Student: A phenylalanine on a helix sits amid the binding site of this target, a response regulator transcription factor from Chloroflexota.

The target is: MTHLRIMLVDDHEVVRLGLKSLLERHAGFEVVAEAAAAVEAVQKADEYRPDIILMDIRLAGGNGIEATEAITTRLPDTKIVMLTSYAEDELLFSAIRAGAVGYVLKQIGSTELIRAIEAASKGEATLDPSLTQRVFNEVRRSIQNEEKAAFTDLTPQEMQVLALIAEGKTNREIAEALFLSEGTVRNYVSSVLSKLGVSNRAEAAAYAVQHHLKDYL

The starting minibinder is: SREEDEARAERFARYASTILQLFRHPIRRAREEGGDASEYERQARELREAFPRIERRLEEEVRRQ

A model of the two together, with the target as the first chain:
């Protein structure tokens, strides 16, 4: 039976007392620390180095998500499960970005809470299935934005020039396709290389393929 | 700086791992309840294919420092 050292973070003492009572009836769990605020949570996590933190997503005088980010950065072996009174999309996504591995309602039954803690200890993430589509949509949007950043400094014409470079076109072929002189194309190619931070045409082509330029035209 | 870029890459790697693990639960639950897990599986596959591209770009940024 695995022994888990658990820290509770919630600004309501009655919530912490209830959670402590519930968890300590489980032979494998020990509540080793408690905190009422974000700064205190970070300090005690560093001091006690718990296996699991049950973190209230909303803390008075602080932000549980900021505490989560600080703790996961400093203590990567500590697993953080967020507690919430209801599903809030903005806080859910921020908690995941900060490194939380679970997202559990405060009103969850004792059996479900124990299972969520045990899953987190094994590196398994826990998310209510009703939130899965929201997570997918937000993550997909974030990936698309991050991939678009690969080409942020390019003008629309420079994007077209890069696309033709990726197709293996010569400057003459690019000039014909875009109704430009070869001299003008050479200037666009130079500008694209400079803006992408690559040294030559082959590297620009590789960059465009690697970052899926076609998806953004 | 290089240190800031390395920290960002490491945070993204943990984020990507966590997101993919979050899909395991809905897939398992759908299968156990006799439901259809195919849409969750498709979504997880899409993210699994996309994350390495972002990770590689972030690593390139570290190398350029």

How do they meet?

Tutor: That residue, Phe136, joins Ile96, Val139 and Ile143 in a nonpolar surface under the binder's two helices. Here, numbers up to 65 belong to the binder and higher ones to the target. All structures and outcomes are computed; none of these binders has been made or assayed.

Student: What about methionine in place of Arg28, tryptophan in place of Gln43, glutamine in place of Leu58 and arginine in place of Glu60?

Tutor: Gln43, on the second helix, hydrogen-bonds to Gln133 and lies against Phe136; the others only graze the target. Computed binding goes down. No reliable pose emerges to show why.

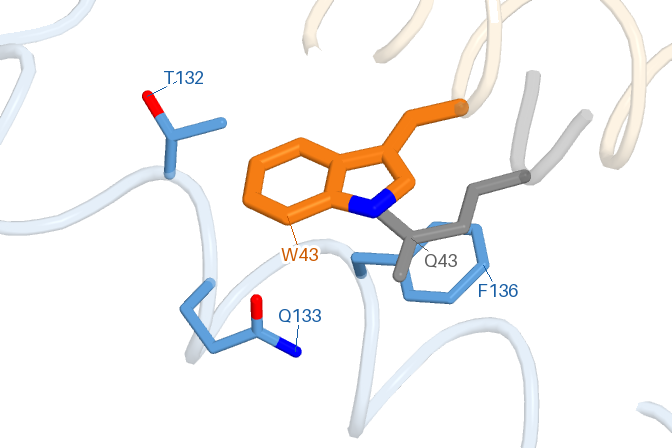
Tryptophan in place of Gln43 near Gln133 and Phe136, with the old side chain gray, the new orange and target residues blue. Throughout, dashed lines are the polar contacts of just the one model drawn; only those that persist from model to model count as bonds in the text.

Student: And phenylalanine in place of Tyr15, with valine in place of Ile54?

Tutor: Tyr15, on the first helix, rests on Ile96 and Arg97; Ile54 meets Ile143 and Glu146. The modelled interface improves, making this mutant the baseline. Phe15 also reaches Val139, while Val54 keeps Glu146. Shedding the hydroxyl may suit that nonpolar patch, though neither mutation is isolated.

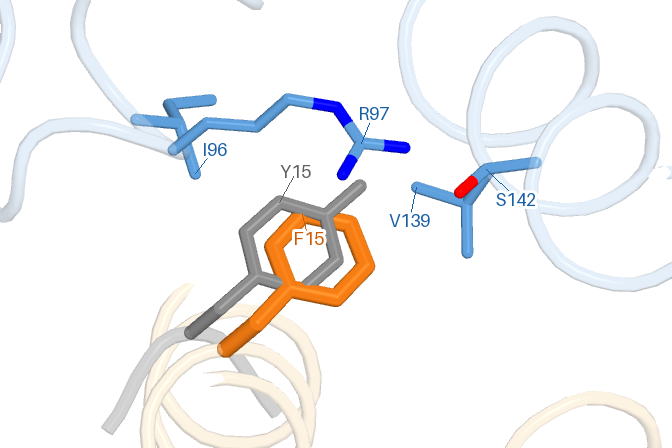
Phenylalanine in place of Tyr15, beside Ile96, Arg97 and Val139.

Student: Phenylalanine in place of Leu22, tryptophan in place of His25, leucine in place of Pro26 and glutamine in place of Glu39?

Tutor: Leu22 touches Ile96, Ala125 and Leu127. His25 meets Thr126 and hydrogen-bonds to Leu127's backbone, Pro26 touches Thr132, and Glu39 has no steady partner. Predicted binding is greatly improved, and all four carry forward. Phe22 adds Thr126, Trp25 keeps Thr126 without the hydrogen bond, Leu26 adds Pro129, and Gln39 brushes Gln133. Larger nonpolar groups probably cover this target loop better, and removing proline may steady the helix.

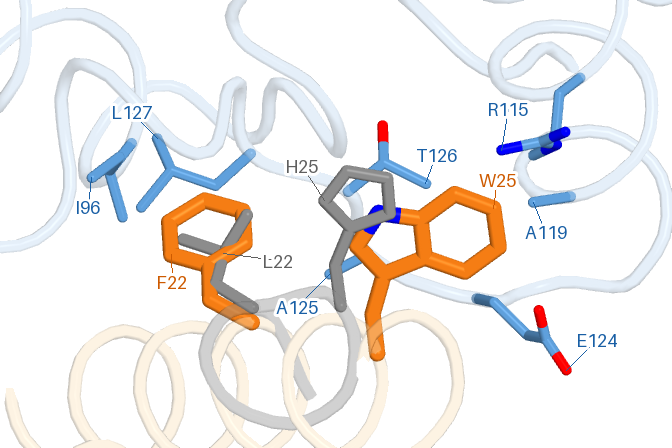
Phenylalanine in place of Leu22 and tryptophan in place of His25, along Ala125, Thr126 and Leu127.

Student: How about tryptophan in place of Phe12, histidine in place of Phe15, valine in place of Leu26 and proline in place of Arg64?

Tutor: Phe12 grazes Glu146, Phe15's patch now includes Phe93, Leu26 covers Pro129 and Thr132, and Arg64 pairs with Asp153. Computed binding goes down sharply, with no dependable pose. Histidine may be too polar there, and proline may disturb the helix's end.

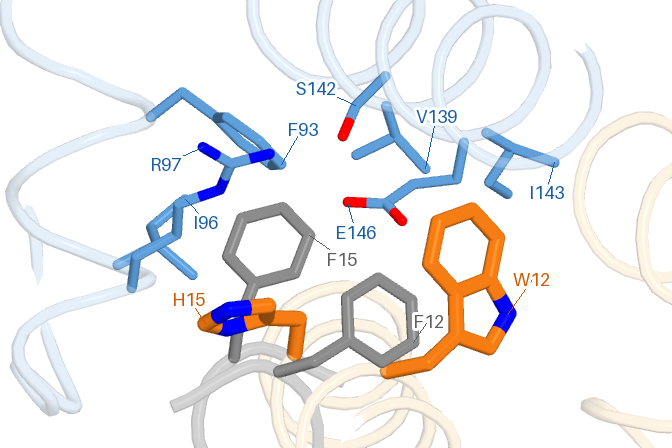
Histidine in place of Phe15 and tryptophan in place of Phe12, near Phe93, Ile96 and Glu146.

Student: Glutamine in place of Phe15, tyrosine in place of Trp25, tyrosine in place of Gln43 and threonine in place of Glu60?

Tutor: Phe15 covers its patch, Trp25 meets Thr126, Gln43 Gln133 and Phe136, and Glu60 Tyr207. The modelled interface deteriorates. Both tyrosines add contacts and Thr60 shifts to Gly197, but Gln15 retains only Arg97, so lost nonpolar packing is a plausible cause.

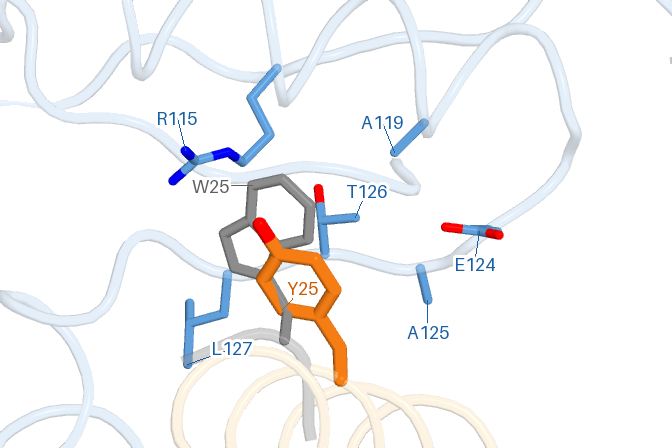
Tyrosine in place of Trp25, near Arg115 and Thr126.

Student: What of phenylalanine in place of Arg28, isoleucine in place of Arg57, aspartate in place of Glu60 and methionine in place of Arg64?

Tutor: The arginines form salt bridges with Glu124, Glu146 and Asp153 respectively; Glu60 touches Tyr207. This mutant is predicted to diminish binding greatly. Ile57 still lies against Ala150 and His211, but the other replacements make little or no contact. Losing partners for those acidic residues probably matters.

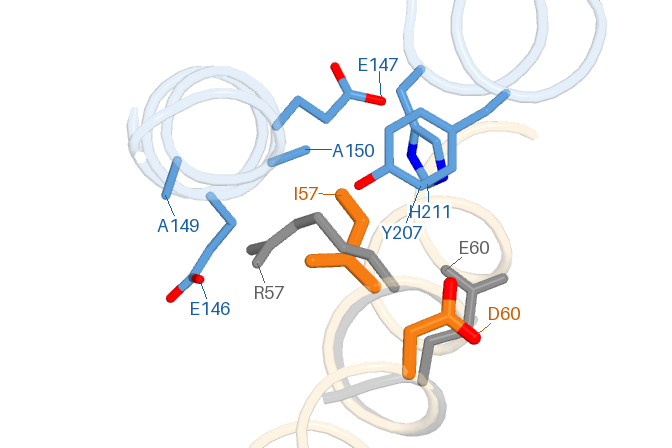
Isoleucine in place of Arg57 and aspartate in place of Glu60, near Glu146, Ala150 and Tyr207.

Student: Leucine in place of Ile19, tyrosine in place of Phe23, histidine in place of Arg29 and phenylalanine in place of Tyr40?

Tutor: Ile19 touches Ile96 and Val139, Phe23 Thr132 and Phe136, and Tyr40 Thr132; Arg29 pairs with Glu112. Predicted binding is much reduced, and the pose is uncertain. Altered branching at 19 or a buried hydroxyl at 23 might fit poorly.

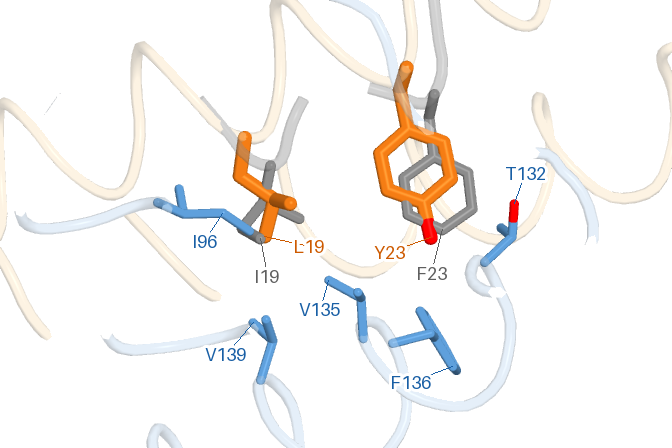
Leucine in place of Ile19 and tyrosine in place of Phe23, near Ile96, Phe136 and Val139.

Student: And tyrosine in place of Phe12, with valine in place of Ile19?

Tutor: Phe12 skims Glu146, and Ile19 sits against Ile96 and Val139. Computed binding goes up, so both join the baseline. Tyr12 grazes Ile143, Val19 keeps only Val139, and Arg53 gains a hydrogen bond to His212. These contacts don't clearly explain the gain.

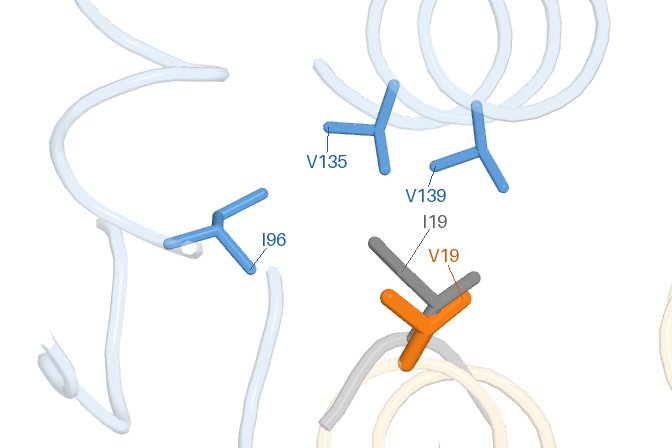
Valine in place of Ile19, near Ile96, Val135 and Val139.

Student: Tryptophan in place of Phe23 and aspartate in place of Arg28?

Tutor: Phe23 lies on Thr132 and Phe136, while Arg28 pairs with Glu124. The modelled interface deteriorates badly, leaving no trustworthy pose. Tryptophan may be too bulky, and aspartate could repel Glu124.

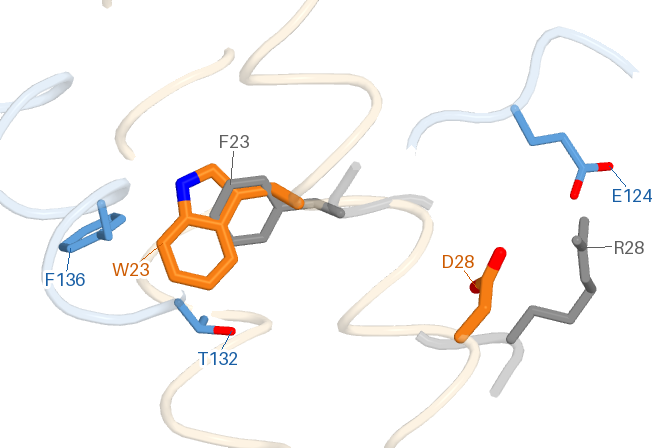
Tryptophan in place of Phe23 and aspartate in place of Arg28, near Glu124, Thr132 and Phe136.

Student: What about histidine in place of Arg28 and serine in place of Phe51?

Tutor: Arg28 has that salt bridge, and Phe51 covers Val139 and Ile143. Computed binding goes far down. The placement is unresolved, but small, polar serine would presumably leave those nonpolar residues uncovered.

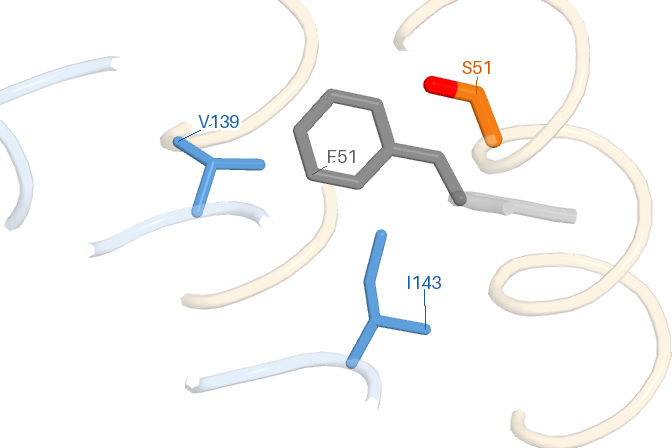
Serine in place of Phe51, beside Val139 and Ile143.

Student: Phenylalanine in place of Val19, asparagine in place of Glu33, leucine in place of Gln43 and glutamate in place of Arg57?

Tutor: Val19 touches Val139 and Gln43 Phe136; Glu33 pairs with Arg115, and Arg57 with Glu146. Predicted binding is severely reduced, without a settled pose. Crowding at 19 and charge reversal at 57 are both suspects.

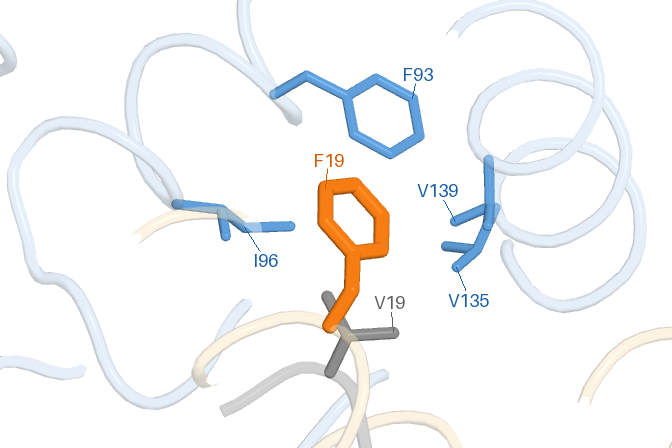
Phenylalanine in place of Val19, near Phe93, Ile96 and Val139.

Student: How do leucine in place of Tyr12 and alanine in place of Val54 fare?

Tutor: Tyr12 brushes Ile143, and Val54 now meets Ile143 and Glu146. The pair is predicted to diminish binding. Leu12 settles against Ser142, Ile143 and Glu146, but Ala54 loses steady contact, suggesting alanine is too short.

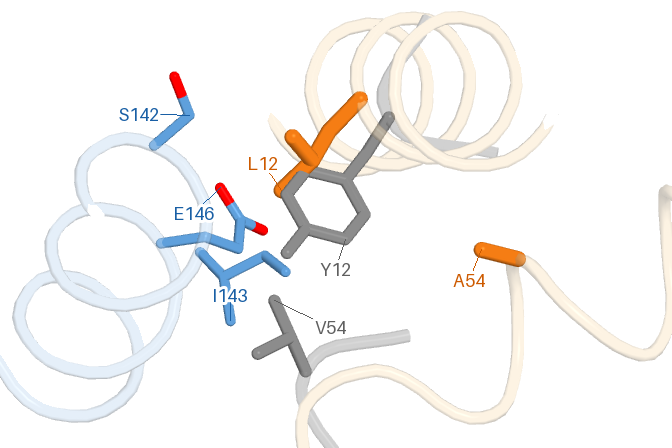
Leucine in place of Tyr12 and alanine in place of Val54, near Ile143 and Glu146, with the old binder overlaid on the new pose.

Student: Arginine in place of Gln21, isoleucine in place of Phe22, isoleucine in place of Val54 and glutamate in place of Arg57?

Tutor: Gln21 hydrogen-bonds to Ala125's backbone, Phe22 spans Ile96, Tyr103 and the loop, and Val54 and Arg57 meet Glu146. Computed binding goes down steeply. Ile54 preserves its position's contacts, but Arg21 loses the hydrogen bond, Ile22 keeps only Ala125 and Leu127, and Glu57 only His211. Any of these losses could contribute.

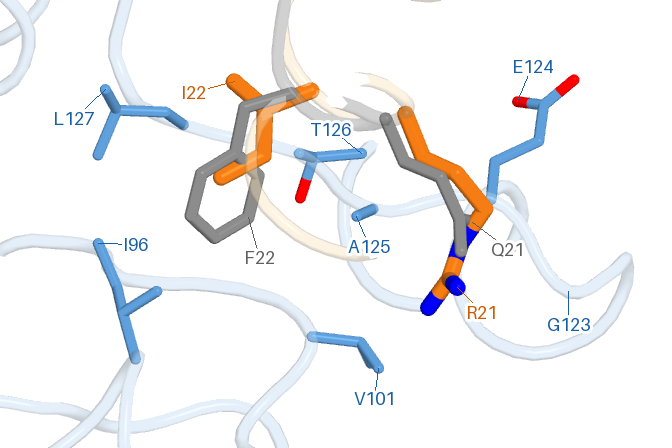
Isoleucine in place of Phe22 and arginine in place of Gln21, near Ile96, Ala125 and Leu127.

Student: And tyrosine in place of each of Phe23, Arg29 and Gln39, with leucine in place of Glu46?

Tutor: Phe23 and Glu46 touch Phe136, Glu46 pairs with Arg140 and Arg29 with Glu112, and Gln39 skims Gln133. The modelled interface deteriorates greatly. With no credible pose, lost salt bridges and the hydroxyl at 23 are only possible explanations.

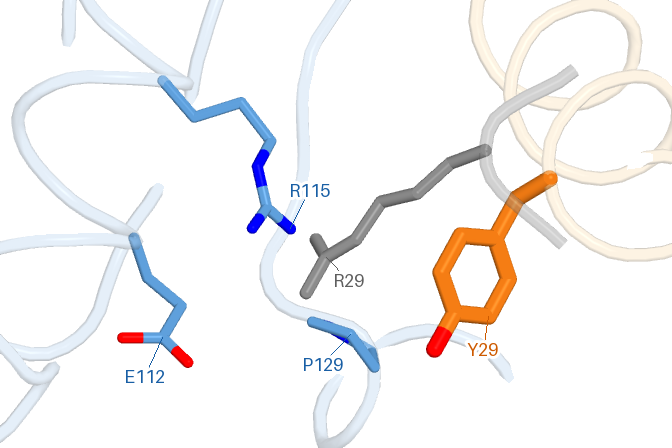
Tyrosine in place of Arg29, near Glu112, Arg115 and Pro129.

Student: Glycine in place of each of Ala44, Ala50 and Pro52, with alanine in place of Glu60?

Tutor: Ala50 rests on Ile143, Glu60 grazes Tyr207 and His211, and the others lack steady target contacts. Predicted binding is improved, and the mutations are kept. Gly50 just brushes Ile143, and Ala60 Ser194, while Leu47 gains Arg140 and Arg57 gains a salt bridge with Asp153. Perhaps the second helix settles differently; the new residues' own contacts don't explain it.

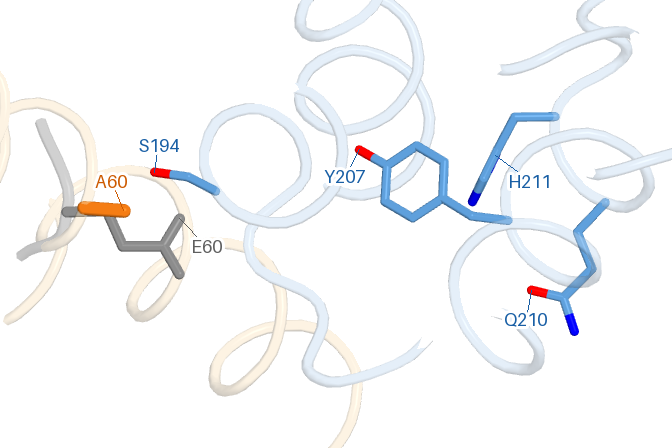
Alanine in place of Glu60, near Ser194, Tyr207 and His211.

Student: Which design is best overall?

Tutor: That mutant, with a confidently modelled interface and predicted binding far above the start: SREEDEARAERYARFASTVLQFFRWLIRRAREEGGDASQYERQGRELREGFGRVERRLEAEVRRQ

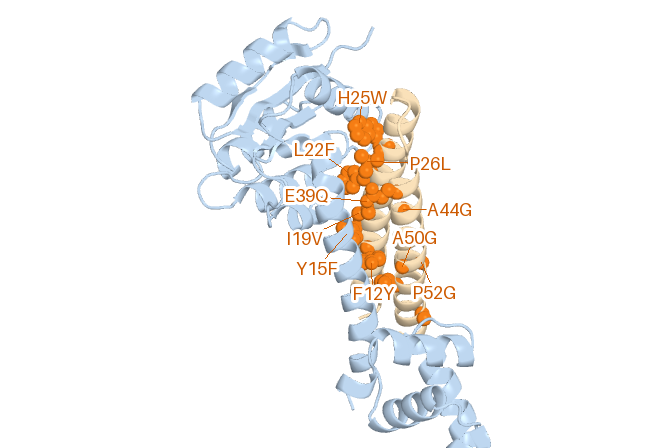
The final complex, target pale blue and binder pale orange, with side chains changed from the start as orange spheres.

Student: So what does this target want?

Tutor: The predictions favor a nonpolar center: phenylalanines at 15 and 22 around Ile96, at 23 against Phe136, and at 51 over Val139 and Ile143. They favor compact valines at 19 and 54, with Trp25 on Thr126 and Leu26 on Pro129. Around this, Gln21 and Gln43 supply hydrogen bonds, Arg28 and Arg57 meet acidic target residues, and Glu33 and Glu46 meet target arginines.

They disfavor polar replacements at 15 or 51, tyrosine or tryptophan at 23, leucine or phenylalanine at 19, and removing the positive charge at 28 or 57. Because the mutations come in groups, each single-position preference remains an inference.